The target is 7,8-dihydroneopterin aldolase from Actinomycetes, an enzyme of folate biosynthesis. The site is a largely helical surface with adjoining loops and a short stretch of strand, and the binder is an 80-residue, three-helix minibinder.

Target sequence: MFARHQSASGPTAGRGVRSEHTGAESVRPVRPARRDVIRLMGISAVGHHGVFEAEKREGQPFAVDVVMHVDVAEAAATDDLTKTVNYAEVGDLVAGFIMGEPFDLIETLADRIAGTILQTQPLAGTVEVTVHKPQAPLPHEFHDVQVTVVRDRADLEASR

Starting binder: SRAAARAAFLALYEEIARADEEIQAVFSRYMKRWREEAKEEIERMGLSRRSRQEYYLEALASAFAEFAVLLEELLERRRQ

At the outset, the binder's first helix lies against the target's Leu93, Gly96, Phe97 and Gly100, reaching out to Glu101, Arg112, Thr116 and Gln119. Its second and third helices meet target Glu89, Asp92 and Met99. Nothing here has been tested at the bench, so all structures and effects on binding are predictions.

## Round 1: Y13P and A17R

Together, Y13P and A17R are expected to reduce affinity sharply. Binder Tyr13 had rested against target Leu93 and Thr116, and Ala17 against target Gln119; the variant cannot be placed reliably. A proline in mid-helix is the natural suspect, although this pair does not isolate it.

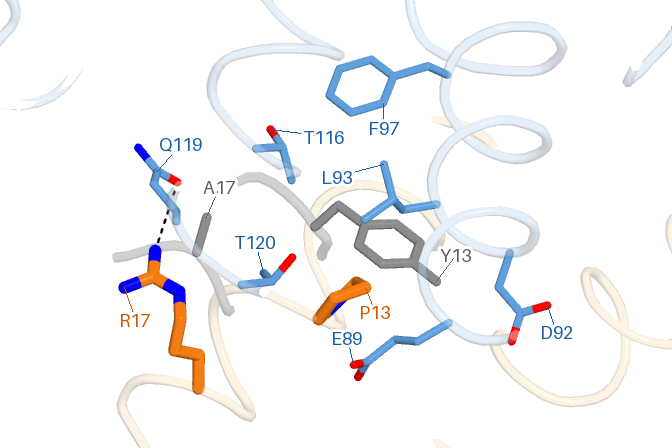
Y13P and A17R near target Leu93, Thr116 and Gln119, with old side chains gray, new ones orange and target residues blue. In every panel, a dashed line is a polar contact in that particular model; the description keeps to bonds found in a majority of the models.

## Round 2: Y13H and F64M

Predicted affinity is lower with Y13H and F64M, and the binding mode becomes uncertain. Histidine is smaller and more polar than the tyrosine beside target Leu93, while methionine removes the ring over target Gly96. Either could loosen the packing.

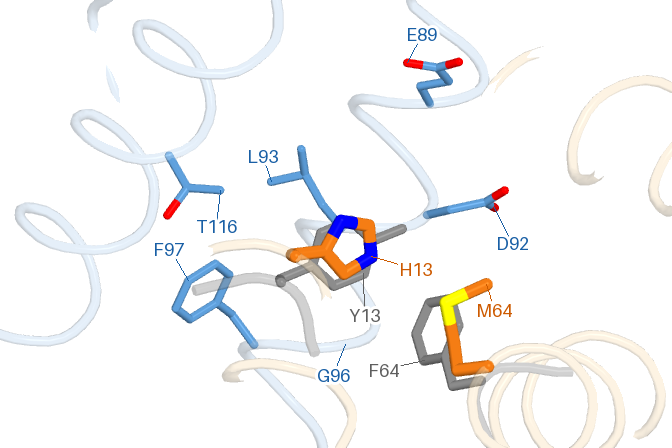
Y13H and F64M near target Leu93, Gly96 and Thr116.

## Round 3: K32E and I42M

The pair K32E and I42M is expected to enhance affinity and becomes the running best. Neither position contacts the target consistently, before or after. Binder Gln24 gains a hydrogen bond to the backbone of target Gln119, so the benefit may be indirect.

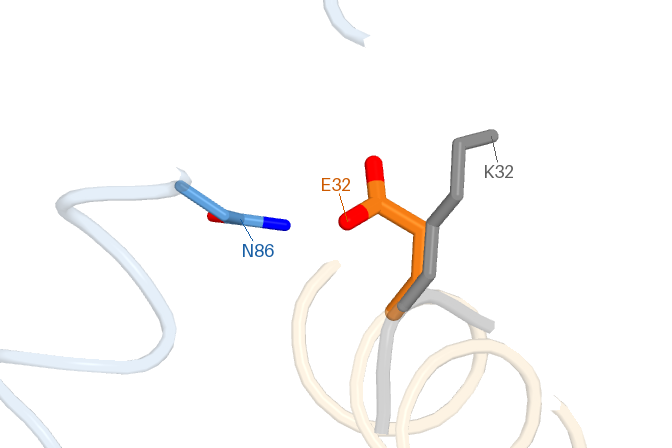
K32E near target Asn86.

## Round 4: A7R and I16L

With A7R and I16L, predicted affinity is higher, and both are kept. Binder position 7 stays clear of the target, and leucine, like isoleucine, only grazes target Thr120. Elsewhere, binder Arg6 gains packing against target Glu101 and binder Ala61 against target Met99, while the Gln24 hydrogen bond disappears. The binder may simply settle better.

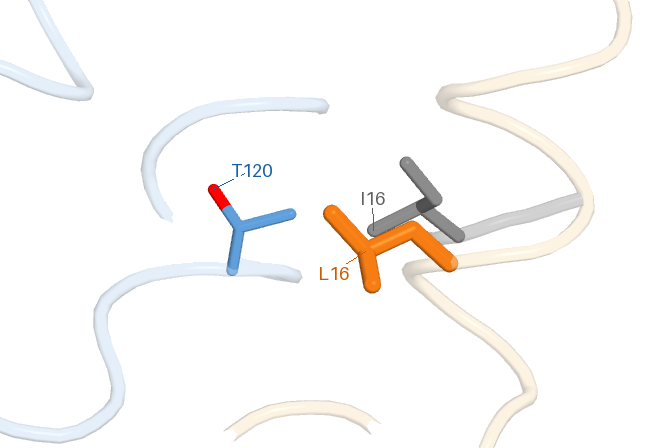
I16L near target Thr120.

## Round 5: S28I and L60E

Combining S28I and L60E gives much lower predicted affinity, with no dependable placement. Isoleucine cannot make binder Ser28's hydrogen bond to target Glu89, and glutamate puts a negative charge where Leu60 lay against target Asp92. Both plausibly suit this acidic patch poorly.

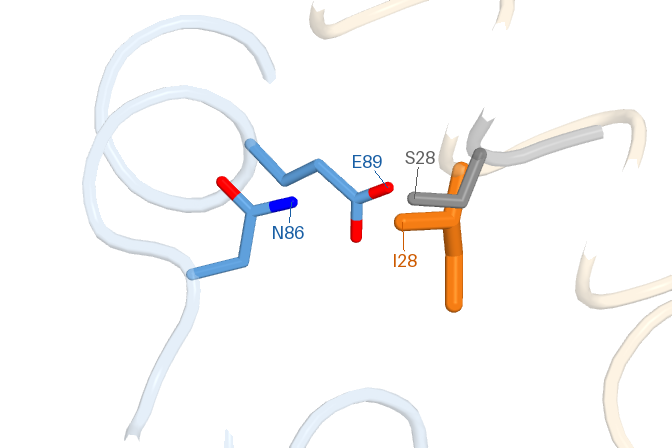
S28I, overlaid on the earlier pose, near target Asn86 and Glu89.

## Round 6: F9R and L60M

F9R with L60M is expected to reduce affinity greatly, and the pose is unresolved. Binder Phe9 had covered target Gly96 and Phe97, a nonpolar surface that probably accommodates arginine badly. Methionine is a milder replacement for Leu60 against target Asp92, but its share is unknown.

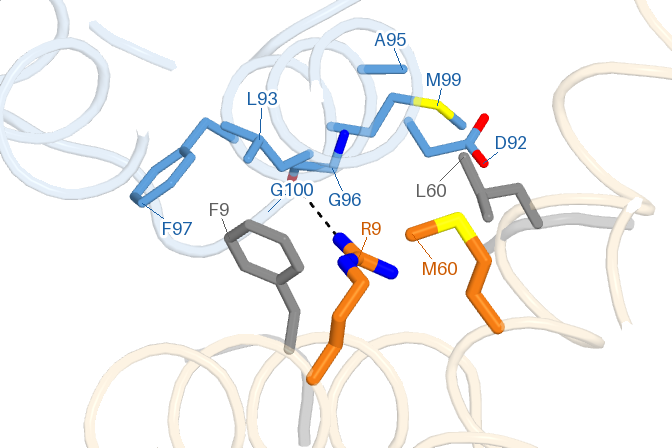
F9R and L60M near target Asp92, Gly96 and Phe97.

## Round 7: R6H and F64N

Predicted affinity is about the same after R6H and F64N, so the running best stands. Binder Arg6 had hydrogen-bonded to target His48 and touched Gly100 and Glu101; in a shifted pose, histidine lies against target Leu93, Gly96 and Phe97. Asn64 gives up the phenylalanine's contact with target Gly96. The new packing may offset the losses.

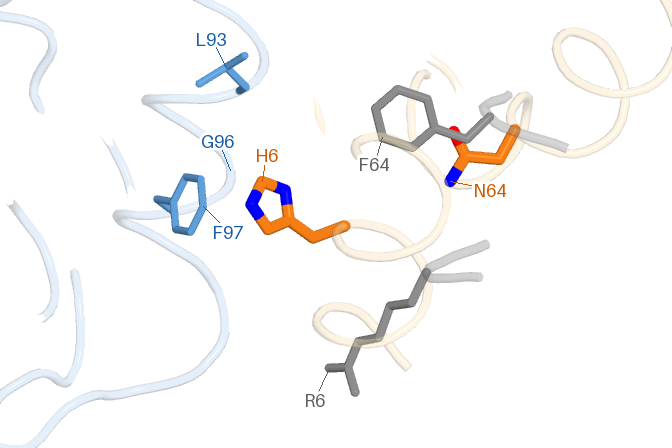
R6H and F64N near target Leu93, Gly96 and Phe97, with the old binder overlaid on the new pose.

## Round 8: Q24R and R35M

Q24R and R35M leave predicted affinity far lower and the binder without a clear position. Binder Gln24 only brushed target Gln119, whereas Arg35 lay against target Ala88 and formed a salt bridge with Asp92. Losing that charge pair is the likelier cause.

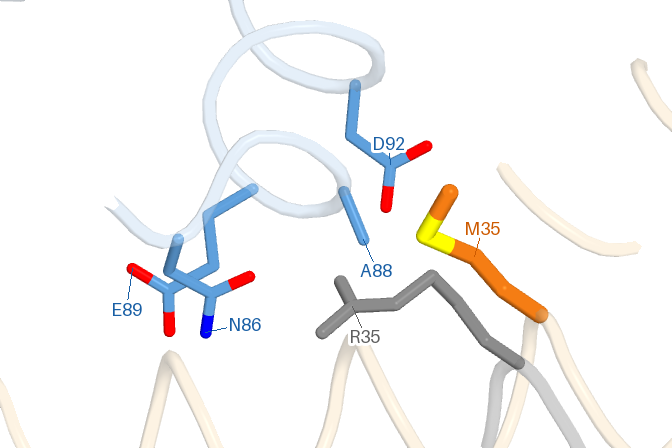
R35M, overlaid on the earlier pose, near target Ala88 and Asp92.

## Round 9: Y13L and A17R

Y13L alongside A17R is expected to enhance affinity, giving a new running best. Binder Leu13 packs against target Gly96 and Phe97, where tyrosine had met Leu93 and Thr116. Binder Arg17 trades alanine's Gln119 contact for a salt bridge with target Asp111, despite lying against the like-charged Arg112. Either change could carry the gain, and arginine's acceptance here points to the proline in round 1.

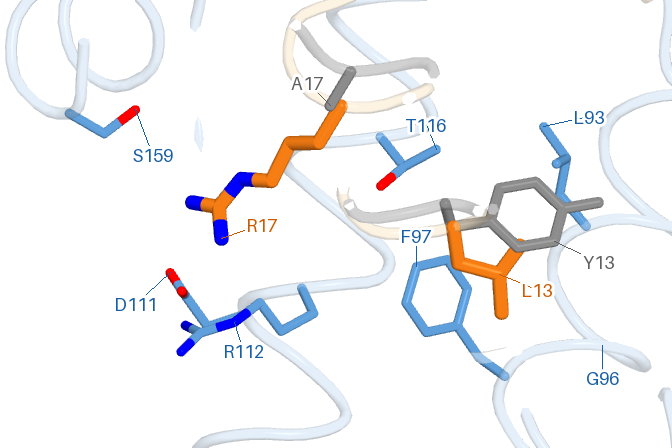
Y13L and A17R near target Gly96, Phe97, Asp111 and Arg112, with the old binder overlaid on the new pose.

## Round 10: L60K

On its own, L60K is expected to reduce affinity steeply, and no convincing pose remains. Lysine might seem a good partner for target Asp92, but binder Leu60 also sits near target Ala95, Gly96 and Met99. The position probably needs nonpolar packing more than an opposite charge.

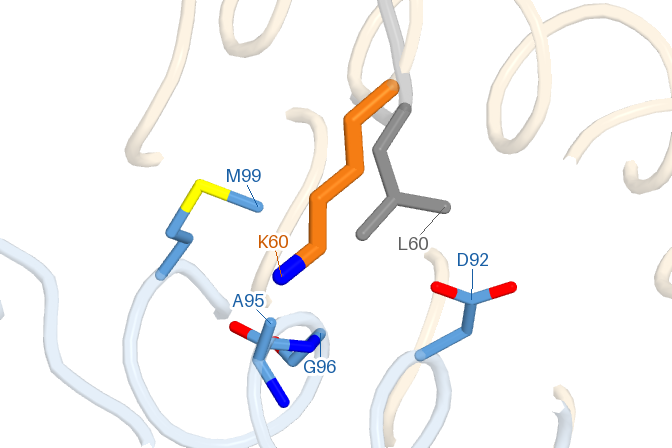
L60K, overlaid on the earlier pose, near target Asp92, Ala95, Gly96 and Met99.

## Round 11: L10Y and Q53L

For L10Y with Q53L, predicted affinity is much lower and the placement doubtful. Tyrosine adds bulk where binder Leu10 touched target Glu101, and leucine cannot reproduce Gln53's hydrogen bond to the backbone of target Ser44. The two effects cannot be separated.

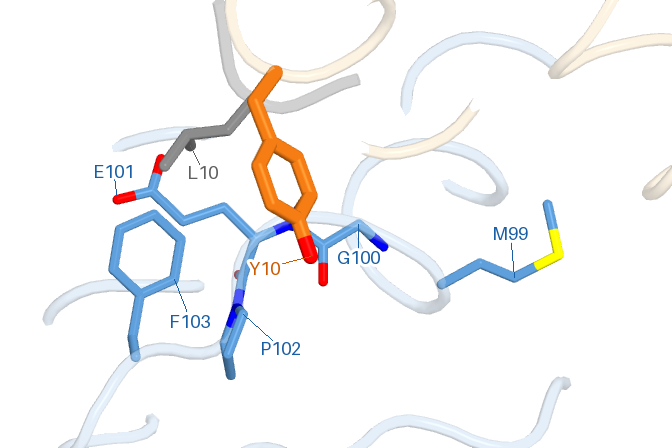
L10Y near target Glu101 and Phe103.

## Round 12: R35Y and L60F

A large drop in predicted affinity follows R35Y and L60F, with no trustworthy pose. Both binder positions had faced target Asp92. Tyrosine removes the salt bridge, and phenylalanine may be too bulky for the space leucine filled.

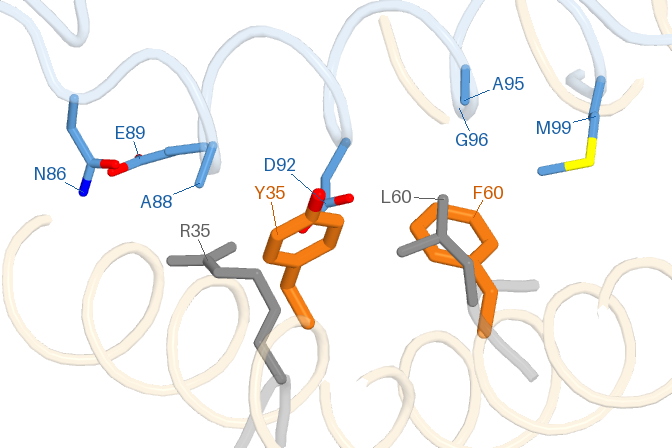
R35Y and L60F, overlaid on the earlier pose, near target Ala88, Asp92 and Gly96.

## Round 13: A19I and R35Q

A19I and R35Q are expected to reduce affinity substantially, leaving the pose uncertain. Isoleucine could disturb the loop where binder Ala19's backbone hydrogen-bonds to target Gln119. Glutamine is polar but lacks Arg35's charge for target Asp92, as did methionine and tyrosine.

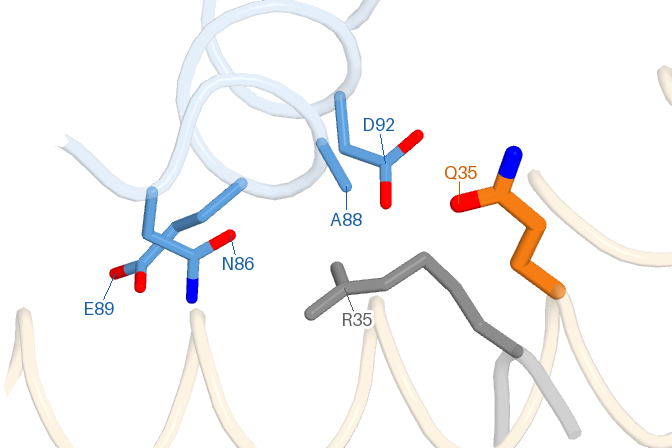
R35Q, overlaid on the earlier pose, near target Ala88 and Asp92.

## Round 14: R18E

Predicted affinity is far lower with R18E alone. Binder Arg18 scarcely reached target Gln119, and glutamate makes no lasting contact. Packing is lost elsewhere, including binder Phe9 on target Met99 and binder Met31 on target Asp92. The local contacts do not explain so large an effect.

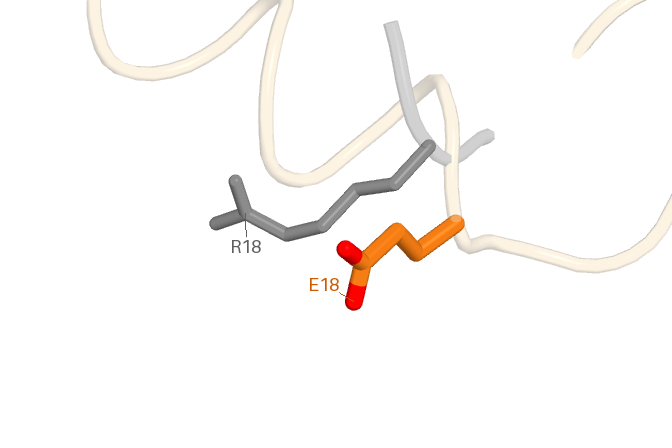
R18E, with the old binder overlaid on the new pose and no target residue near enough to draw.

## Round 15: E14Q and R17W

Introducing E14Q and R17W is expected to reduce affinity markedly, and the binder finds no reliable seat. Binder Glu14 had paired with target Arg112, and Arg17 with target Asp111. Removing both salt bridges while adding a bulky ring may be too much for this edge.

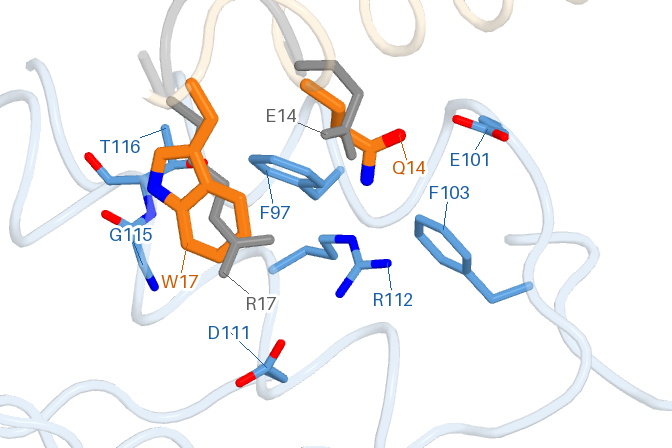
E14Q and R17W near target Asp111 and Arg112.

## Round 16: L13I and R17K

L13I and R17K leave predicted affinity essentially unchanged, and neither is kept. The pose shifts: binder Ile13 still meets target Phe97 but exchanges Gly96 for Thr116, and Lys17 rests against target Gln119. The bridge to target Asp111 is lost, suggesting that it is dispensable.

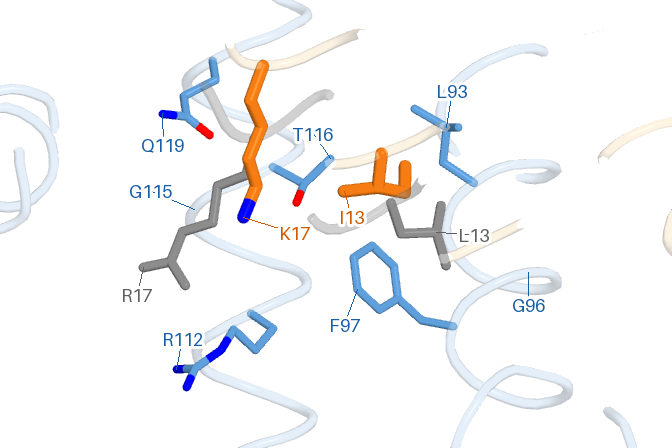
L13I and R17K near target Phe97, Thr116 and Gln119.

## Round 17: L10R

With L10R, predicted affinity is much higher, and the change is kept. Binder Leu10 had merely leaned on target Glu101; arginine forms a salt bridge with it. As the pose shifts, binder Phe9 moves from target Met99 and Gly100 onto Leu93 and Phe97, and binder Arg17 escapes the like charge of target Arg112. The new charge pair probably drives the gain, perhaps helped by this repacking.

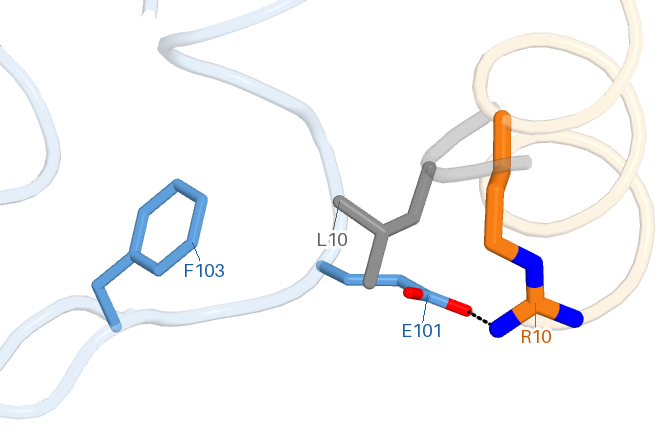
L10R near target Glu101 and Phe103.

## The final design

The best design overall carries A7R, L10R, Y13L, I16L, A17R, K32E and I42M. Its interface is modelled with confidence, and its predicted affinity is far higher than at the start.

Final binder: SRAAARRAFRALLEELRRADEEIQAVFSRYMERWREEAKEEMERMGLSRRSRQEYYLEALASAFAEFAVLLEELLERRRQ

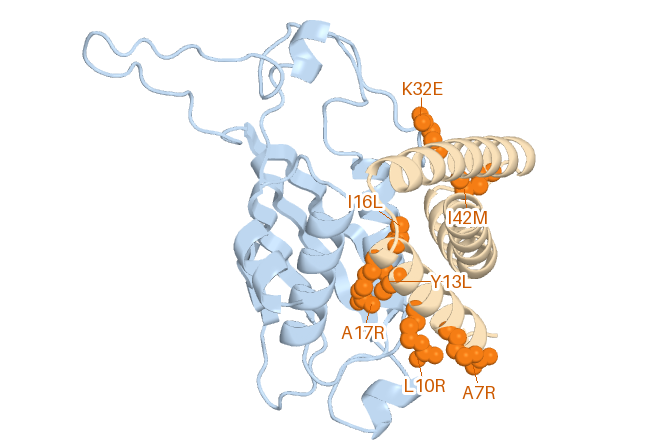
The final complex, with the target pale blue, the binder pale orange and side chains that differ from the start as orange spheres.

## What this target wants

The predictions favor a nonpolar center bordered by complementary charges. Binder Phe9 covers target Leu93, Gly96 and Phe97, with an aliphatic residue at binder position 13 against Phe97. Binder position 60 appears to need leucine beside target Asp92, although only lysine was tried there alone.

At the borders, the clearest preference is arginine at binder position 10, facing target Glu101. Binder Arg35 opposite target Asp92 also looks worth keeping, though every replacement came with a second change. The same caveat applies to binder Ser28 and Gln53, which hydrogen-bond to target Glu89 and Ser44. Binder positions 6, 17 and 64 seem more flexible, and Arg17 ends up against target Gln119.

The predictions argue against proline within the first helix, charge at binder positions 9 or 60, neutral residues at 35, and glutamate at 18.